The target was a NUDIX family hydrolase from Alphaproteobacteria.

Target sequence: MKSRVLNAWTELVRPMFLRPKRTQVAALCLRPATGGPEVLLITSLDTGRWIVPKGWPIEGLSGPETALQEAWEEAGVRRARVEDEPVGVFGYGKRRKNGTVEPVETYVYRMLVDEISDSYPEAGRRKLRWVAPSEAANMVQEPQLQDLLRQL

Starting nanobody, numbered sequentially: EVQLVESGGGVVQPGRSLRLSCAASGFDISMYSMHWVRQAPGKGLEWIGNILFNGLTKYNPSLKSLVTISRDDSTNTLYLQMNSLRAEDTAIYYCARGGRGYSPGGGFEYWGKGTLVTVSS

Computed backbone of the complex, before any changes:
């Protein structure tokens, strides 16, 4: 039953949107460290590549609220000071099952992490690393995200 | 197994209040954004509001003064309090768990079956 309700939401109630690009929200999580700020990277569940916490906008949440929720669910960021405006944007192509590539535009909200929890929704499902921004830029694949990280 | 079961719907007179419940199982509601949405006859889905993992709530501006969302972590239950009900509030009311992503066709991972509220004058 729950699968049919979810499918009805995705197939019938929210009919396809005729936009060529889809929008995501990402969290650029920072913490202070001796050599300068560190950023948080996580592995994607589907490909295992290094990314920042990110996801689709959540109905009823602002961009900053969505970014914080994603950082919580995916990485255990319990409390952070999130900036109201994006600090950048990056694009990537999301491969569909039929081989087509859907362009996705991801708005990045910077946040300073105040508290992390080990007990959170995706605990144990992803690798997490706190790394210097220059190292993070070498670990991610999206050129605009690399540029954003190098400017930290 | 993740399940959401709404209850508390029924026929109610205009001007009255009603509290809906959403019993969750298979996950901890305090860890996710939890949402209420409704669908009036012949209309699309309307988002009512949410409660975030950190306890903050947000409401559809058109409904803000009429509804309150709360949760009881000890019983894993989400609530929707509705006041001063009107005929236009007649709808099927759903609770939903906020997802990790938003695809072109959806924004929520799990939904309940809904509970019908009929406001009859």

All structures and binding effects described here were predicted by computation, and none was measured.

The first trial combined p.Phe53Val, p.Arg100Asn and p.Tyr110Ala, and predicted binding was far weaker. In the starting binder, Phe53 of CDR2 had rested against target Leu68, Gln69, Trp72 and Arg78, while Arg100 of CDR3 had formed a salt bridge with target Glu73. Binder Tyr110, also in CDR3, had no stable partner. The variant could not be placed reliably. Losing the Phe53 ring or the charge was a plausible cause, and the starting design remained the incumbent.

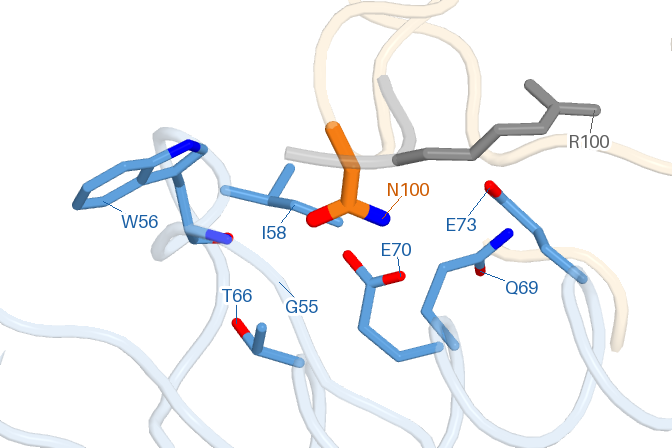
The p.Arg100Asn site, overlaid on the earlier pose, with the old side chain gray, the new one orange and target residues including Glu70 and Glu73 blue. Throughout, dashed lines are the polar contacts of just the one model drawn; the discussion ignores those that don't recur across predictions.

Trial 2, p.Gly106Lys in CDR3, left predicted binding about the same and was not kept. Although the binder shifted, neither glycine nor lysine engaged the target steadily.

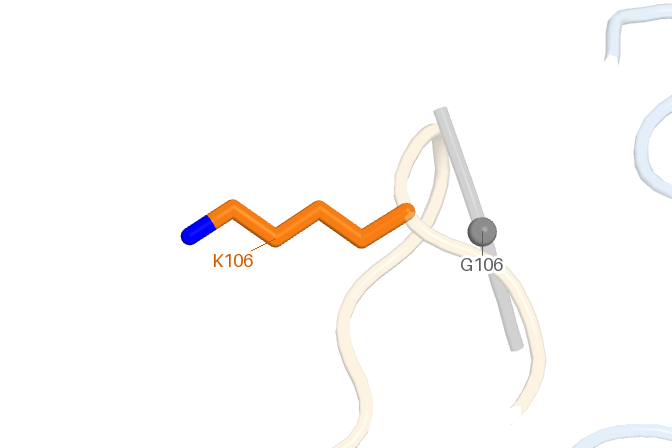
The p.Gly106Lys site, with the old binder laid onto the new pose and no target residue near enough to draw.

In trial 3, p.Tyr102Asp in CDR3 was computed to be neutral and was set aside. The tyrosine had hydrogen-bonded to target Arg22 and leaned on it and Trp56. In a shifted pose, the aspartate only grazed target Trp56 and Arg96, suggesting that the ring's contacts had been dispensable.

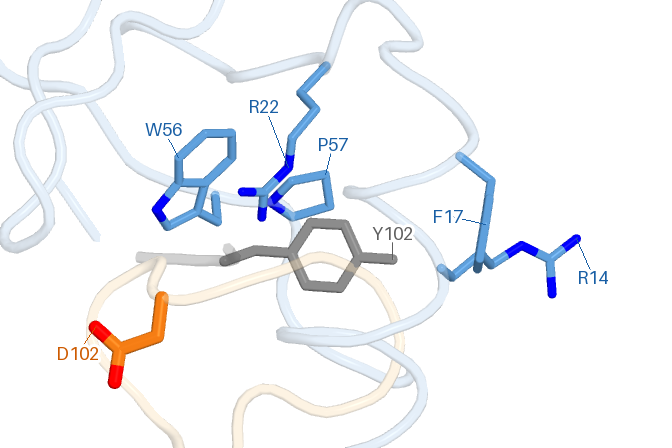
The p.Tyr102Asp site with target residues including Arg22 and Trp56.

Trial 4 joined p.Met31Asp in CDR1 with p.Gly98Trp and p.Pro104Arg in CDR3, and the predicted effect was positive. Binder Asp31 kept methionine's contact with target Pro121 and the backbone hydrogen bond to Trp72, adding another to Gln69. Where glycine had lacked a partner, binder Trp98 lay against target Ile58 and Glu59. Binder Arg104 merely brushed target Arg22 and Trp56, as proline had brushed Phe17.

As the pose moved, binder Ser33 met target Gln69, binder His35 met target Glu59, and binder Phe53 gained a backbone hydrogen bond to target Gln69. Binder Tyr102 came off target Trp56. The broad indole may have filled a gap beside the target loop, but no substitution was tested alone. All three entered the new incumbent.

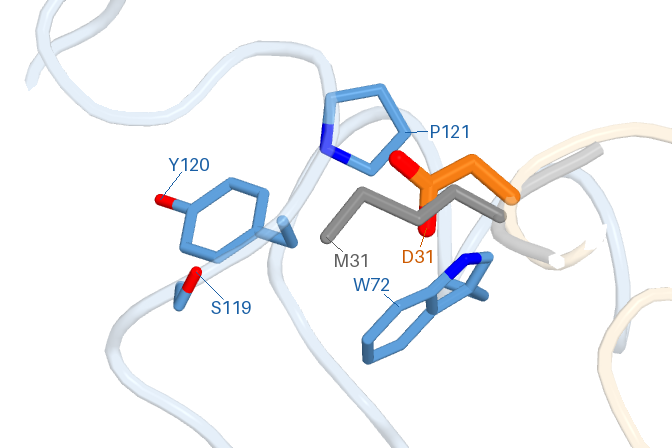
The p.Met31Asp site with target Trp72, Ser119, Tyr120 and Pro121.

Trial 5 introduced p.Phe53Glu, p.Leu56Met and p.Tyr102Glu, which were predicted to diminish binding sharply and were discarded. No dependable pose emerged. Beforehand, binder Leu56 in CDR2 had only skimmed target Glu65, and binder Tyr102 had been unengaged. Suspicion therefore fell on putting a carboxylate where binder Phe53 had covered target Leu68 and Trp72, though this was not isolated.

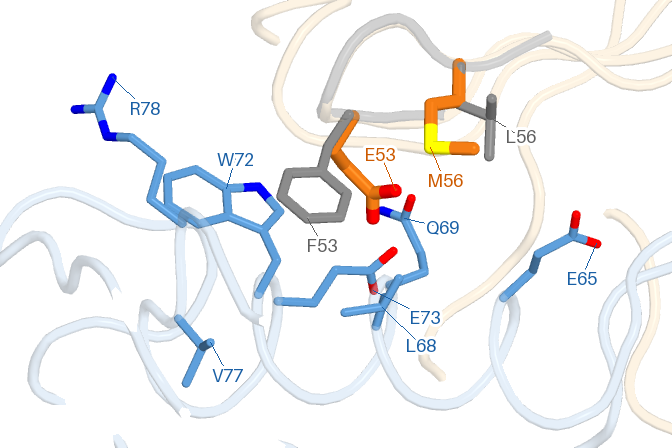
The p.Phe53Glu and p.Leu56Met sites, overlaid on the earlier pose, with target residues including Glu65, Leu68 and Trp72.

With p.Ser103Glu in CDR3, trial 6 made no appreciable difference to predicted binding, and the incumbent stood. The serine had no consistent contact, the glutamate scarcely reached target Arg22, and binder Ser33 lost its packing against target Gln69.

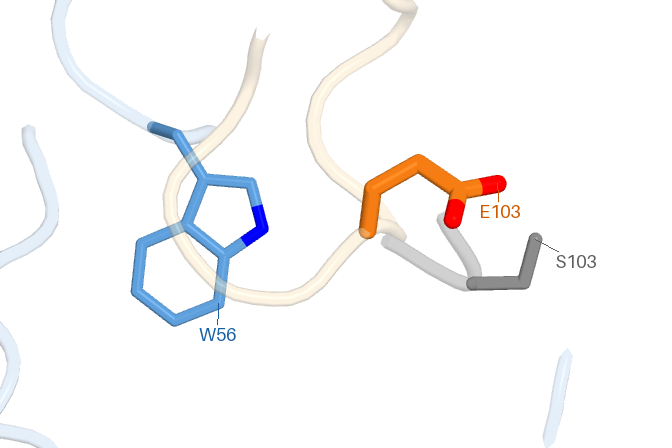
The p.Ser103Glu site beside target Trp56.

Trial 7 made p.Arg100Lys, and the variant was expected to be a stronger binder. In the incumbent, the arginine had formed a salt bridge with target Glu122 while lying near the like charge of Arg125. With the pose adjusted, the lysine bridged to target Glu70, Glu74 and Glu122 and rested against Glu74, although target Arg126 was now close. Since both side chains were positive, the gain probably reflected how lysine's compact ammonium group fitted the acidic cluster. Lys100 was carried forward.

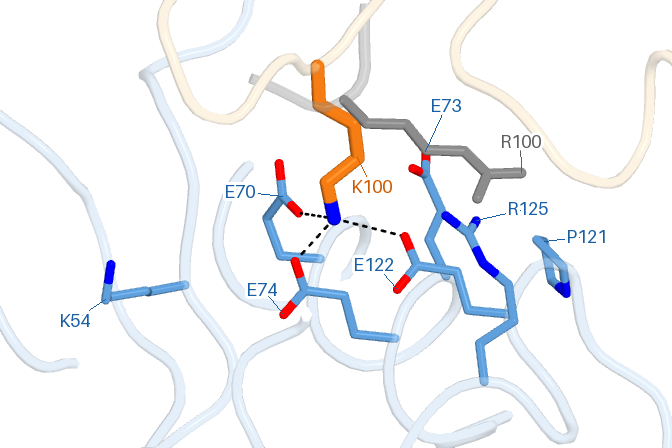
The p.Arg100Lys site among target residues including Glu70, Glu74, Glu122 and Arg125.

The predicted effect of p.Ser103Gly in trial 8 was negligible, so serine stayed. A glancing contact with target Lys94 gave way to a backbone hydrogen bond with target Arg96, without evident benefit.

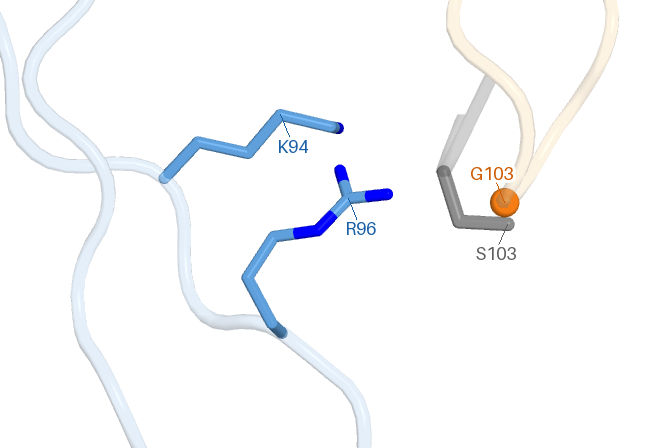
The p.Ser103Gly site with target Lys94 and Arg96.

Trial 9 placed p.Ser30Lys in CDR1, and predicted binding was essentially unchanged. The serine had only brushed target Trp72 and the lysine found no lasting partner, consistent with a position on the rim of the interface. It was not retained.

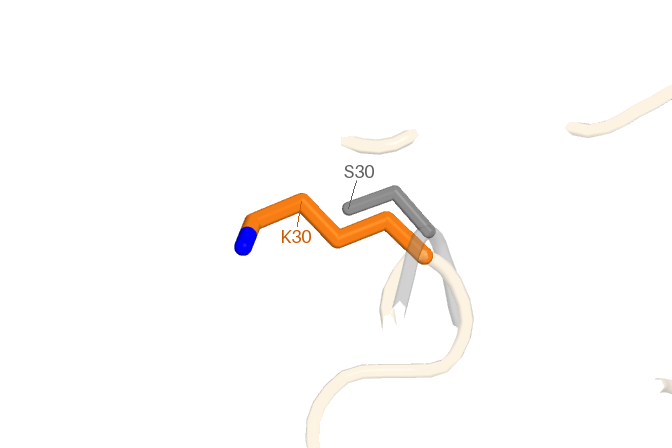
The p.Ser30Lys site, with no target residue close enough to show.

In trial 10, p.Ser33Asn, p.Lys100Tyr and p.Gly105Ile were together computed to be highly unfavorable and were dropped. Binder Ser33 in CDR1 had lightly touched target Ile58, Leu61, Gln69 and Glu73, and binder Gly105 in CDR3 had grazed target Trp56. The variant had no trustworthy pose. Tyrosine could not replace lysine's salt bridges, which offered a likely explanation, but crowding at either small residue could also have contributed.

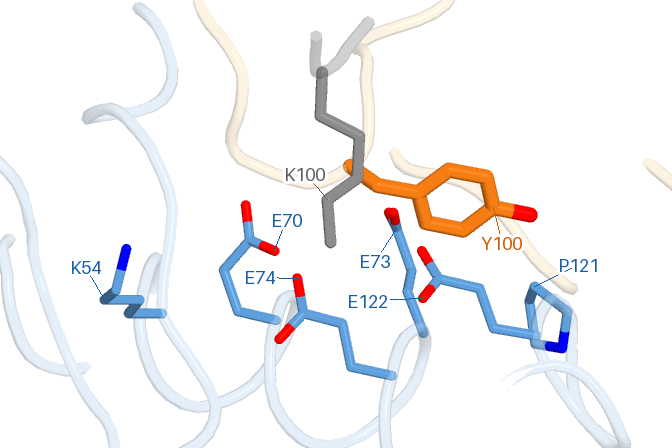
The p.Lys100Tyr site, overlaid on the earlier pose, with target residues including Glu70, Glu74 and Glu122.

Trial 11 combined p.Leu52Phe and p.Lys58Ala in CDR2 with p.Ser103Arg, and the predicted effect was strongly negative. Binder Leu52 had sat against target Leu61 and Glu65, binder Lys58 had formed a salt bridge with that glutamate, and binder Ser103 had hardly touched the target. Extra bulk at position 52 or the missing charge pair may have been responsible, but the variant's placement was too uncertain to tell. The incumbent held.

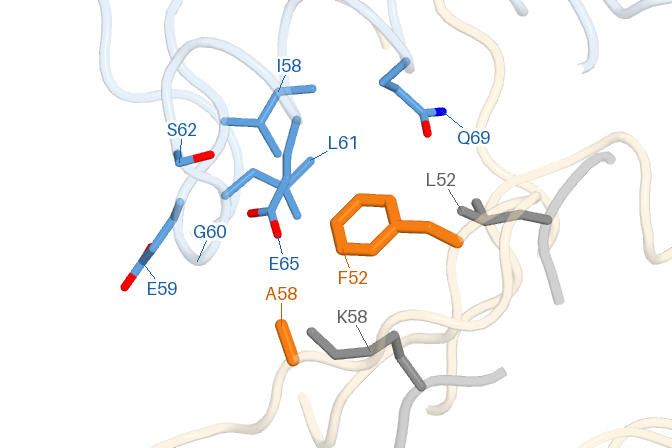
The p.Leu52Phe and p.Lys58Ala sites with target residues including Leu61 and Glu65.

Trial 12, p.Leu52Thr, was predicted to boost binding greatly. Threonine kept the contact with target Leu61 and gave up the one with Glu65 as the pose shifted. That loss did not itself explain the gain. Possibly the shorter, branched side chain let CDR2 settle better while still offering the target leucine a methyl group. This variant became the incumbent.

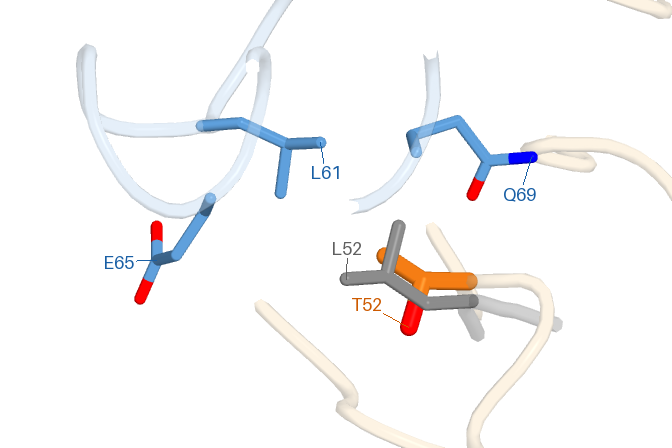
The p.Leu52Thr site with target Leu61, Glu65 and Gln69.

Carrying p.Ser33Leu, p.Leu56Glu and p.Gly106Ser, the trial 13 variant was expected to be a much weaker binder and was rejected. It yielded no credible pose. In the incumbent, binder Leu56 lay against target Glu65, so a glutamate there may have been repelled. Leucine might also have crowded the spot where binder Ser33 skimmed target Ile58, Gln69 and Glu73. Binder Gly106 had only grazed target Trp56.

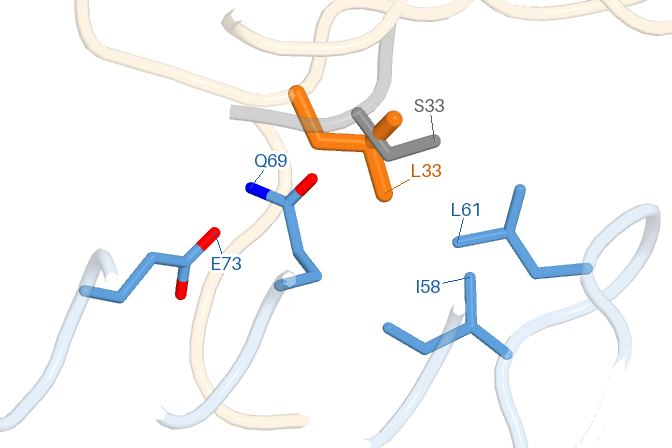
The p.Ser33Leu site with target Ile58, Leu61, Gln69 and Glu73.

Trial 14 brought together p.Phe53His, p.Ser103Asp and p.Phe108Leu, and predicted binding was far weaker. The histidine made hydrogen bonds to target Gln69 and the Arg78 backbone and still met Trp72, but lost phenylalanine's packing against Leu68 and Arg78. In CDR3, binder Asp103 traded serine's faint contacts for target Lys97, and position 108 moved from target Glu59 to Phe17. Binder framework Leu45 also reached target Val13 and Phe17 in the altered pose. The new contacts apparently did not make up for the lost aromatic packing, though the causes could not be separated. None of the substitutions was kept.

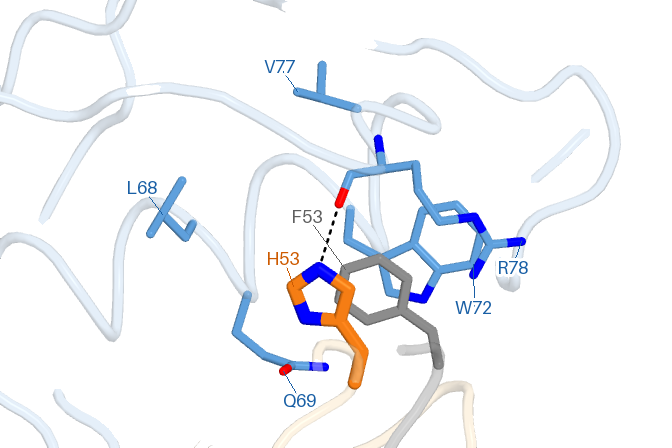
The p.Phe53His site with target Leu68, Gln69, Trp72, Val77 and Arg78.

In trial 15, p.Arg104Pro restored the original residue and was computed to be roughly neutral. The arginine had made a backbone hydrogen bond to target Arg22 but sat near the positive Arg96, whereas proline simply rested on Arg22. Binder Lys100 gained a salt bridge with target Glu73 and was no longer near Arg126. The incumbent kept Arg104, although it appeared unnecessary at this stage.

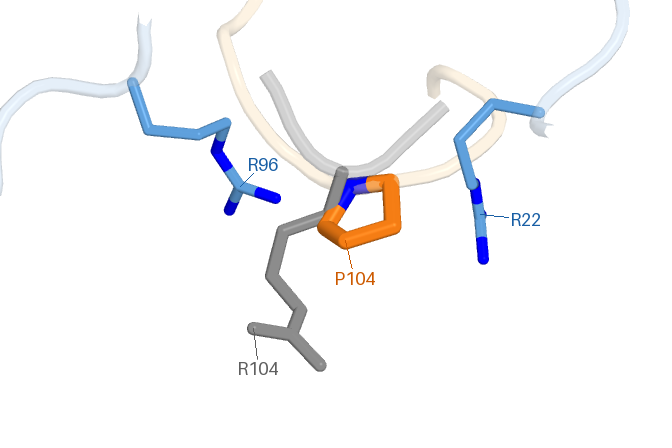
The p.Arg104Pro site with target Arg22 and Arg96.

Trial 16, p.Leu56Asn, was predicted to diminish binding severely, and leucine stayed. The asparagine lost leucine's contact with target Glu65 and found no replacement, while binder Leu45 and Trp111 picked up target Ala8 and Val5, respectively. This suggested that a nonpolar side chain lying along the glutamate mattered.

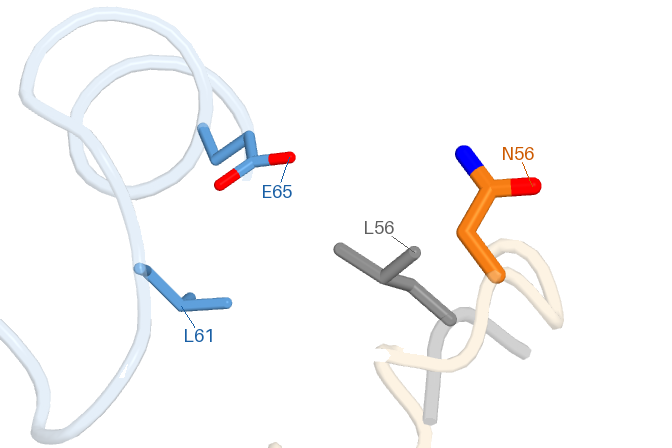
The p.Leu56Asn site with target Leu61 and Glu65.

For p.Thr52Asn in trial 17, the predicted effect was strongly negative, and threonine was retained. The asparagine still met target Leu61, and the shifted pose even separated binder Lys100 from target Arg126, so the contacts did not account for the decline. A polar amide may have suited the target leucine less well than threonine's methyl group.

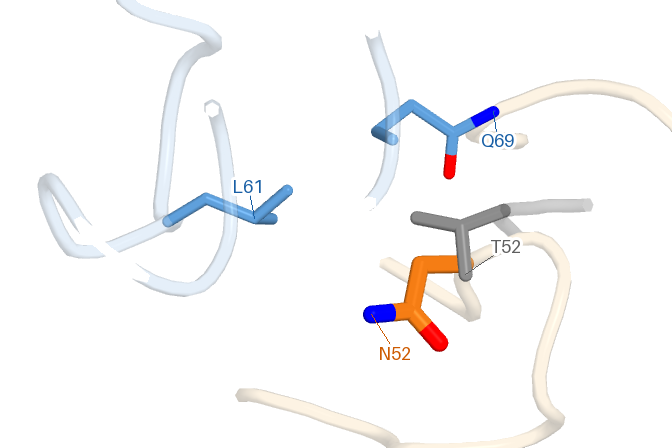
The p.Thr52Asn site with target Leu61 and Gln69.

The best design overall came from trial 12 and carried p.Met31Asp, p.Leu52Thr, p.Gly98Trp, p.Arg100Lys and p.Pro104Arg. Its interface was modelled with confidence, and its predicted binding was far stronger than that of the starting nanobody.

Final sequence: EVQLVESGGGVVQPGRSLRLSCAASGFDISDYSMHWVRQAPGKGLEWIGNITFNGLTKYNPSLKSLVTISRDDSTNTLYLQMNSLRAEDTAIYYCARWGKGYSRGGGFEYWGKGTLVTVSS

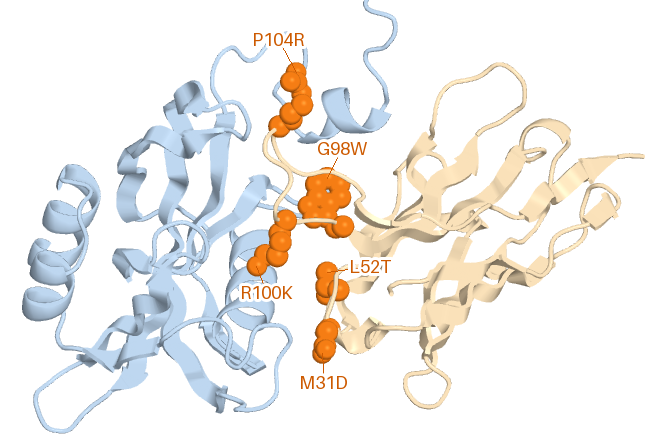
The whole final complex, with the target pale blue, the binder pale orange and the side chains that differ from the start as orange spheres.

The predictions most clearly favored three binder residues, each supported by single substitutions. Lysine was preferred to arginine at 100, facing target Glu70, Glu74 and Glu122. Threonine was preferred to leucine or asparagine at 52, against target Leu61, and leucine to asparagine at 56, against target Glu65. Combined substitutions gave less direct support to binder Phe53 on the target patch around Leu68 and Trp72, binder Trp98 and Phe108 on the target loop around Glu59, and binder Lys58 paired with target Glu65. Binder Asp31 bonded through the backbone, so a need for its charge was not established.

The predictions disfavored asparagine at binder positions 52 and 56, along with every combination that replaced Phe53, removed the positive charge at 58 or 100, or enlarged Ser33. Single substitutions at binder positions 30, 102, 103, 104 and 106 made little difference. Overall, they favored aromatic and nonpolar packing, a compact branched residue at 52 and a lysine reaching into the target's acidic cluster.